Side-chain substitutions in a minibinder against a bacterial carrier domain

The target is a carrier domain-containing protein from a Gammaproteobacteria bacterium.

Target sequence: MNSIDNIKSRLMALCEEYEVFGDASPSLYVSADLIEHGLIDSMTTVYIQEILHEHFSLDIPPELFVLELRTMDALAKYVHTAMPA

Starting binder, 64 residues: SRRRYILFIRFNDGTALLFIFNSAEEVAPLLEGVSVDELEAIPIGATRRFDKEDYTAFVKVEER

Modelled complex:
């Protein structure tokens, strides 16, 4: 069973592996509002879309991620809700 | 007075731009046919979508 916490751990591991947030520390982006801390730009939206597509079989509009799913917790919750049972 | 405007523009070719402004006067010049008055009417917490020929823009207003 994929819990929200498990999905968040997978997302964190993938973001670290692909350096989605560049030099930013995982200890920062694990809980931060990604817009407030300047961590989101057009490239991070592409990386996140590719991760969701390839690893979670999900396609989301980039505006949803940028405007509504601005924390790793919000993203993991969205993935949990959208994944097949 | 304490409004923040998050502007996300997605062009038809898939490229995107993200801007964060503190005034509608900074946003309006970037959006064809959208006035300062229209932007200032957006409630805090709301997002407005603007569909244009070559792009789609989203404006989210937050309390700064």
């Amino acid at each position: 069973m994929n819990s929200i916490d498990n999905i968040k751990s997978r997302l964190m591991a993938l973001c670290e592996e692909y350096e989605v947030f560049g030099d930013a520390s995982p200890s920062l982006y694990v809980s931060a509002d990604l817009i407030e801390h300047g961590l989101i730009d057009s490239m991070t939206t592409v990386y996140i879309q590719e991760i969701l597509h390839e690893h979670f079989s999900l396609d989301i509009p980039p505006e949803l991620f940028v405007l509504e799913l601005r924390t790793m917790d919000a993203l993991a919750k969205y993935v949990h809700t959208a994944m097949p049972a | 007075s304490r409004r923040r405007y998050i502007l996300f523009i997605r062009f038809n070719d898939g490229t995107a731009l993200l801007f964060i402004f503190n005034s509608a006067e900074e946003v309006a010049p970037l959006l064809e046919g959208v006035s300062v008055d229209e932007l200032e009417a957006i409630p805090i917490g709301a997002t407005r979508r603007f569909d244009k020929e070559d792009y789609t823009a989203f404006v989210k207003v937050e309390e700064r």

Every structure and effect described here is computed, from comparisons of predicted interfaces, and none is measured.

The first mutant carries Phe58Ile, which is likely a setback. In the starting binder, Phe58 sits on strand 4 and rests against the target's Glu63 and Leu67. With isoleucine there, the model cannot place the binder reliably. The side chain is still hydrophobic, so the missing ingredient may be the ring's reach or flat shape.

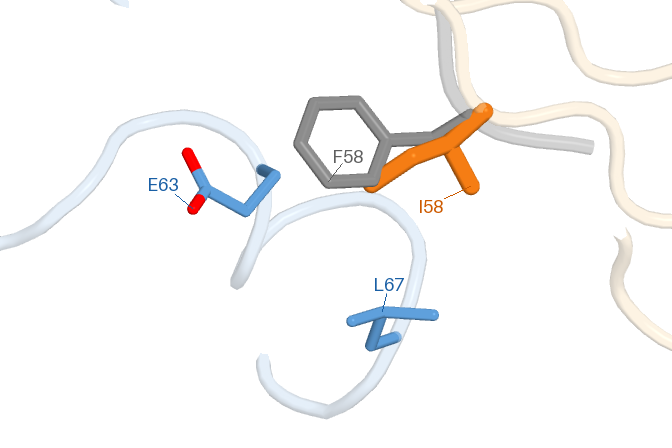
Phe58Ile beside the target's Glu63 and Leu67, with the old side chain in gray, the new one in orange and target residues in blue. Each close-up shows one of several predicted models, with close polar atoms joined by dashes; the text goes by what most predictions agree on, which may be fewer bonds.

Per the model, Glu62Lys probably impairs recognition of the target severely. The binder's Glu62, also on strand 4, forms a salt bridge with the target's Arg70 while lying near its Glu36. The mutant has no dependable docked structure. Lysine could suit Glu36, but it would turn the attraction to Arg70 into repulsion, which seems to matter more.

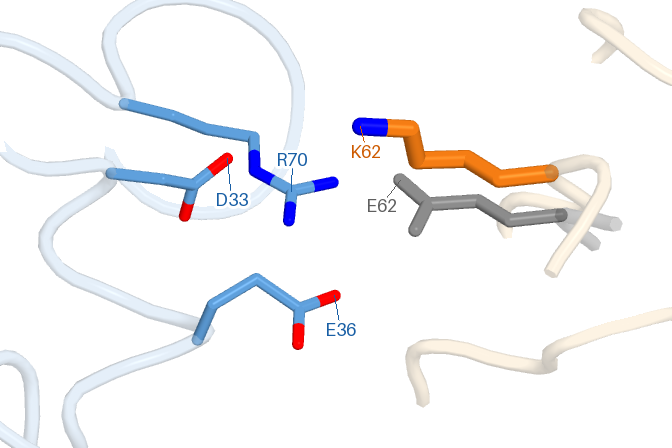
Glu62Lys with the target's Asp33, Glu36 and Arg70.

According to the prediction, combining Ile6Val, Phe58Leu and Glu62Asp makes the binder worse at holding the target. Ile6, on strand 1, only grazes the target's Ile35, Leu67 and Arg70. All three substitutions shrink a side chain, and the binder's placement becomes uncertain. Lost reach is a plausible cause, though no single change can be blamed.

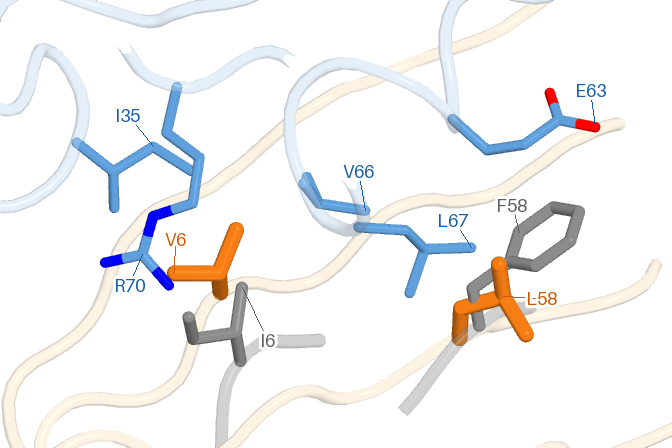
Ile6Val and Phe58Leu with the target's Ile35, Glu63, Val66, Leu67 and Arg70.

If the binder takes on Phe8Tyr, Arg10Pro and Phe58Val, its complex is expected to form less readily. On strand 1, Phe8 lies against the target's Pro62, Glu63 and Val66, and Arg10 makes a salt bridge with Glu63. No convincing complex emerges for the mutant. Proline removes that charge and fits poorly in a strand, but the added hydroxyl at 8 or the lost ring at 58 could also contribute.

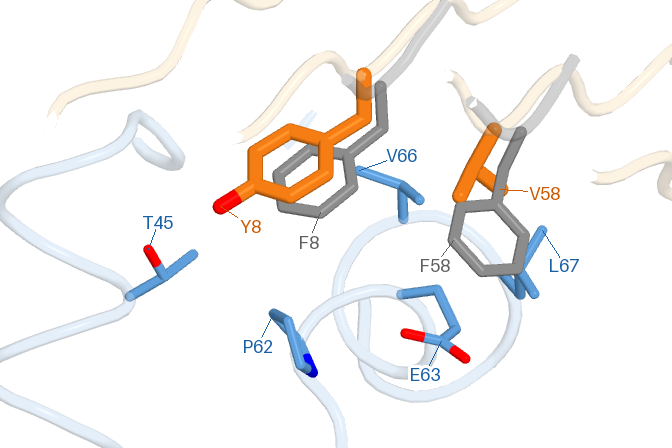
Phe8Tyr and Phe58Val with the target's Thr45, Pro62, Glu63, Val66 and Leu67.

Together, Phe8Ala, Leu18Pro and Lys60Arg likely make a looser binder than the current lead, still the starting design. Leu18, on strand 2, touches the target's Ile40 and Val66, while Lys60, on strand 4, hydrogen-bonds to the backbone of the target's Leu67. The model finds no firm arrangement for this mutant. Alanine strips away hydrophobic surface, proline may distort the sheet and arginine may alter the hydrogen bond, but their effects cannot be separated.

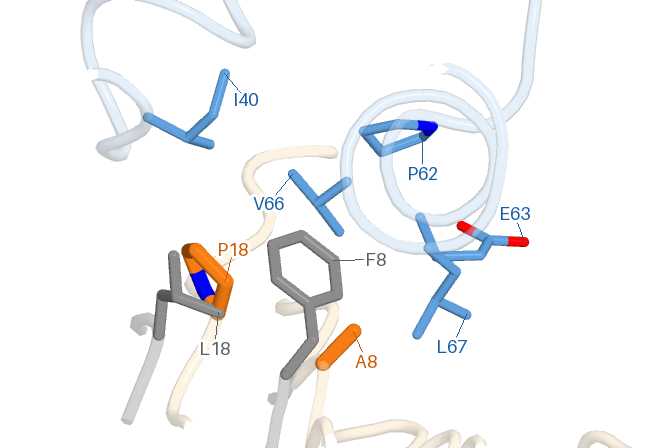
Leu18Pro and Phe8Ala with the target's Ile40, Pro62, Glu63, Val66 and Leu67.

Predicted affinity after Phe8Thr stands below that of the current lead. The ring's contacts with the target's Pro62, Glu63 and Val66 give way to an uncertain docking. Threonine suits a strand, but it is probably too small and polar to cover this largely hydrophobic patch.

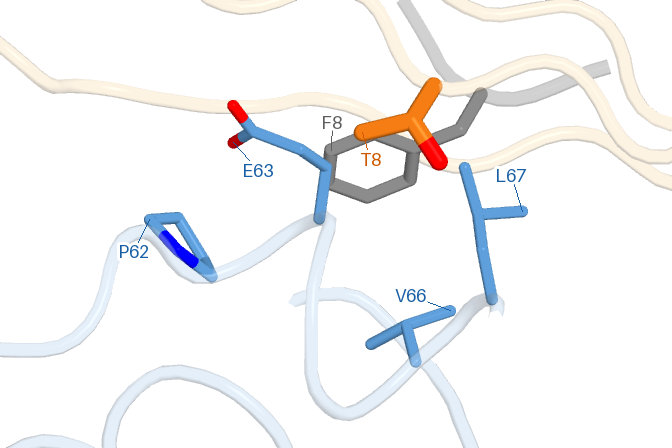
Phe8Thr with the target's Pro62, Glu63, Val66 and Leu67.

Thr15Ser is likely a wash. Neither side chain at this strand 2 position keeps a steady contact with the target, so losing a methyl group presumably costs little. The substitution is not kept.

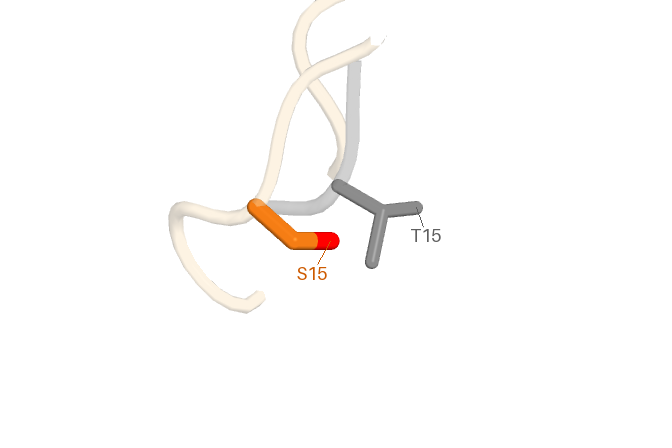
Thr15Ser, with no target residue near enough to draw.

The model suggests that Phe58Gln weakens recognition of the target. Once again the ring is taken off the target's Glu63 and Leu67, and the binder has no well-defined position. Glutamine has length, but its flexible, polar side chain is probably a poor stand-in for an aromatic face.

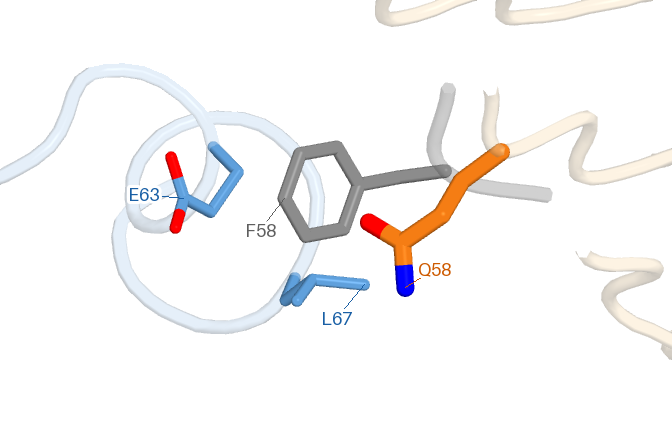
Phe58Gln with the target's Glu63 and Leu67.

According to the prediction, Phe8Ile makes the binder better at holding the target. Isoleucine keeps the contacts with the target's Glu63 and Val66 and trades Pro62 for Leu67, while the binder's Ala16 now meets Pro62. Isoleucine branches like threonine but is larger and wholly nonpolar, which may let it nestle against Val66 and Leu67. This mutant becomes the current lead.

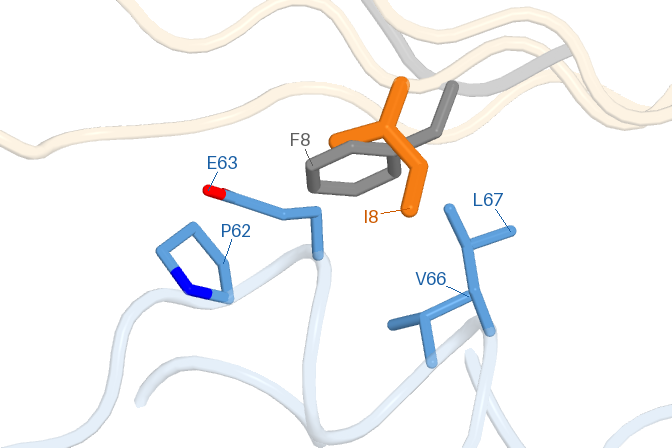
Phe8Ile with the target's Pro62, Glu63, Val66 and Leu67.

With Ile8Val, Ala16Val and Phe58Gln, the complex is expected to form far less readily. In the current lead, Ile8 covers the target's Glu63, Val66 and Leu67, Ala16 on strand 2 touches Pro62, and Phe58 leans on Glu63. None of these contacts can be confirmed in the mutant, whose docking is unreliable. Phe58Gln was already unfavorable alone, so the part played by either valine is unknown.

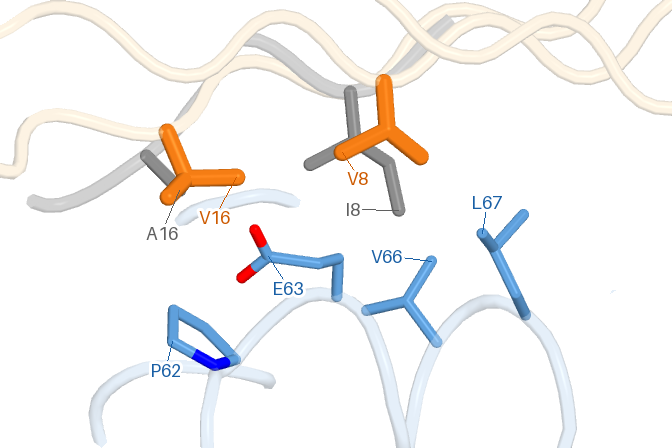
Ile8Val and Ala16Val with the target's Pro62, Glu63, Val66 and Leu67.

Thr15Gly likely leaves the binder neither tighter nor looser than the current lead. The position has no lasting contact with the target before or after, and even removing its side chain appears harmless. Thr15 stays.

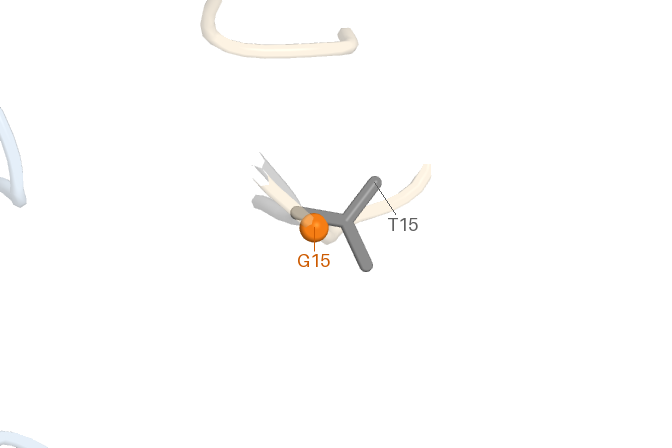
Thr15Gly, with no target residue within drawing range.

Modelled affinity after Phe58Leu falls below that of the current lead. Although Phe58 now packs only against the target's Glu63, leucine leaves the complex unresolved. Isoleucine, glutamine and leucine have each fared worse as single substitutions here, suggesting that the ring itself matters.

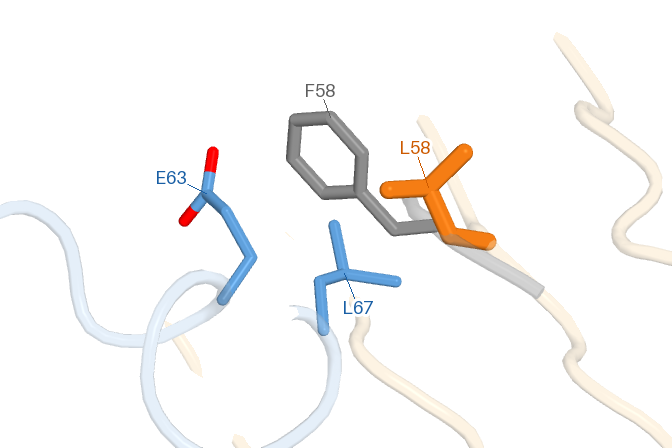
Phe58Leu with the target's Glu63 and Leu67.

Arg4Phe is likely a step backward. The binder's Arg4, on strand 1, forms a salt bridge with the target's Glu36, despite the like charge of the target's Arg70 nearby. Phenylalanine cannot make that bridge, and the model no longer settles on a binding position. The attraction seems to be worth more than relief from the repulsion.

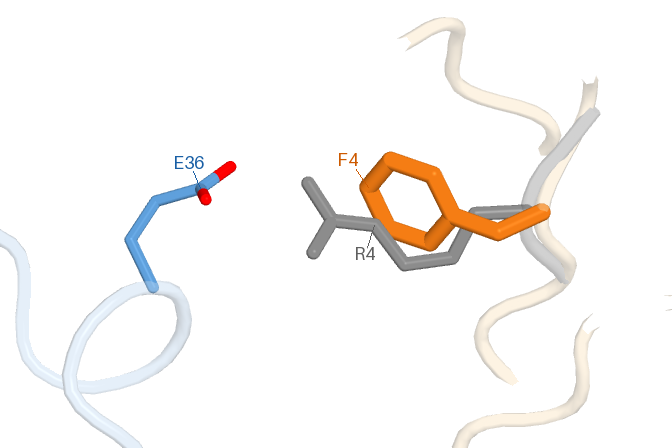
Arg4Phe, overlaid on the earlier design's pose, with the target's Glu36.

Per the model, Ile6Arg probably does great harm to recognition of the target. In the current lead, Ile6 sits against the target's Leu67, whereas the mutant yields no trustworthy complex. Arginine would bring a long, charged side chain to a hydrophobic contact, and might also be repelled by the target's Arg70.

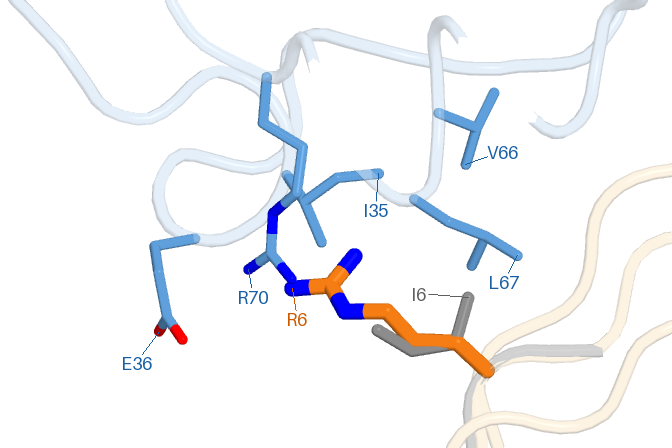
Ile6Arg, overlaid on the earlier design's pose, with the target's Ile35, Glu36, Val66, Leu67 and Arg70.

Ala16Phe is predicted to make the binder far better at holding the target. Alanine reaches only the target's Pro62, while phenylalanine keeps that contact and extends to Ser42, Thr45 and Val46 on a neighboring helix. The ring appears to fill space that a methyl group leaves empty, more than repaying the loss of a backbone hydrogen bond between the binder's Leu18 and the target's Ser42. This mutant is the new current lead.

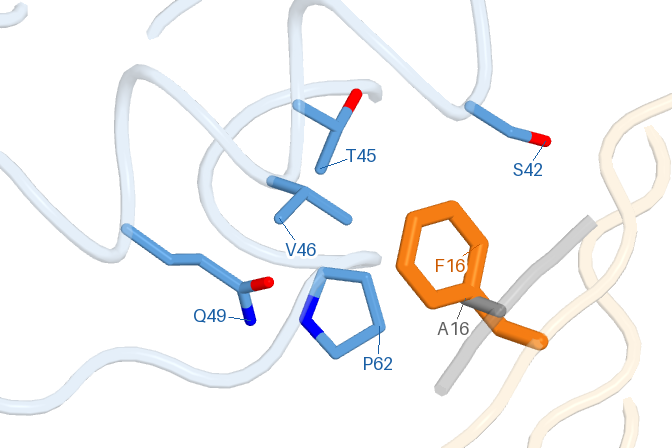
Ala16Phe with the target's Ser42, Thr45, Val46, Gln49 and Pro62.

If the binder receives Leu18Ile, Ser35Thr and Val61Ala, its complex is expected to form more readily. Leu18 packs against the target's Ile40, Asp41 and Val66, and isoleucine retains only Asp41 and Val66. Binder positions 35, in a loop, and 61, on strand 4, have no steady target contact in either form. The contacts do not explain the gain, and no one substitution can claim it. All three are carried forward.

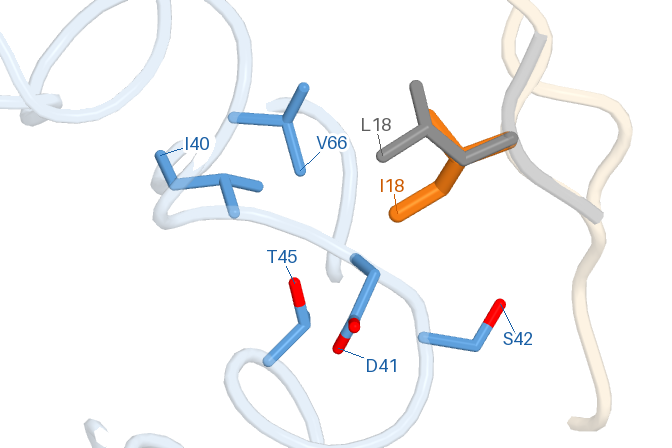
Leu18Ile with the target's Ile40, Asp41, Ser42, Thr45 and Val66.

That mutant is the best design overall, combining Phe8Ile, Ala16Phe, Leu18Ile, Ser35Thr and Val61Ala. It is predicted to bind far better than the starting design, and its interface is modelled with confidence.

Final binder: SRRRYILIIRFNDGTFLIFIFNSAEEVAPLLEGVTVDELEAIPIGATRRFDKEDYTAFVKAEER

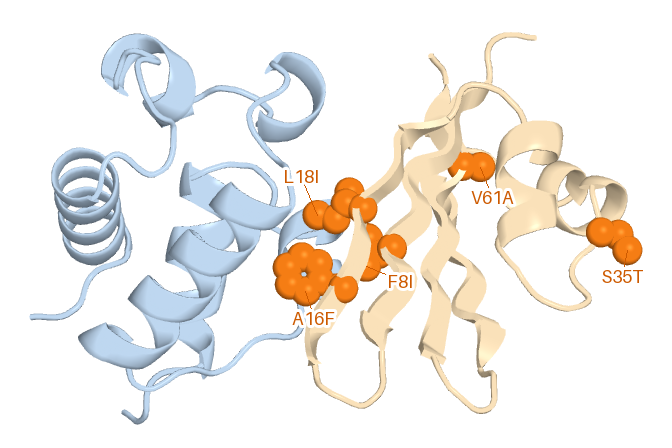
The whole final complex, with the target in pale blue, the binder in pale orange and side chains that differ from the start as orange spheres.

For this target, the predictions favor a hydrophobic sheet face flanked by paired charges. Binder position 16 benefits from a large aromatic side chain spanning the target's Ser42, Thr45, Val46 and Pro62. Position 8 does best with isoleucine against Glu63, Val66 and Leu67, and position 58 with phenylalanine against Glu63. Isoleucines at binder positions 6, 18 and 20 complete the face, meeting the target's Leu67, Val66 and Ile35 respectively.

Around that face, the predictions favor keeping the binder's Arg4 opposite the target's Glu36, and the binder's Glu62 opposite the target's Arg70. Arg10, paired with the target's Glu63, and Lys60, bonded to the backbone of its Leu67, also persist, though neither was varied alone. The changes to avoid are removing the ring at 58, putting a small polar residue at 8 or arginine at 6, and removing the charge at 4 or reversing it at 62. Prolines in the strands are suspect but were tried only in combinations, while position 15 appears to tolerate smaller residues.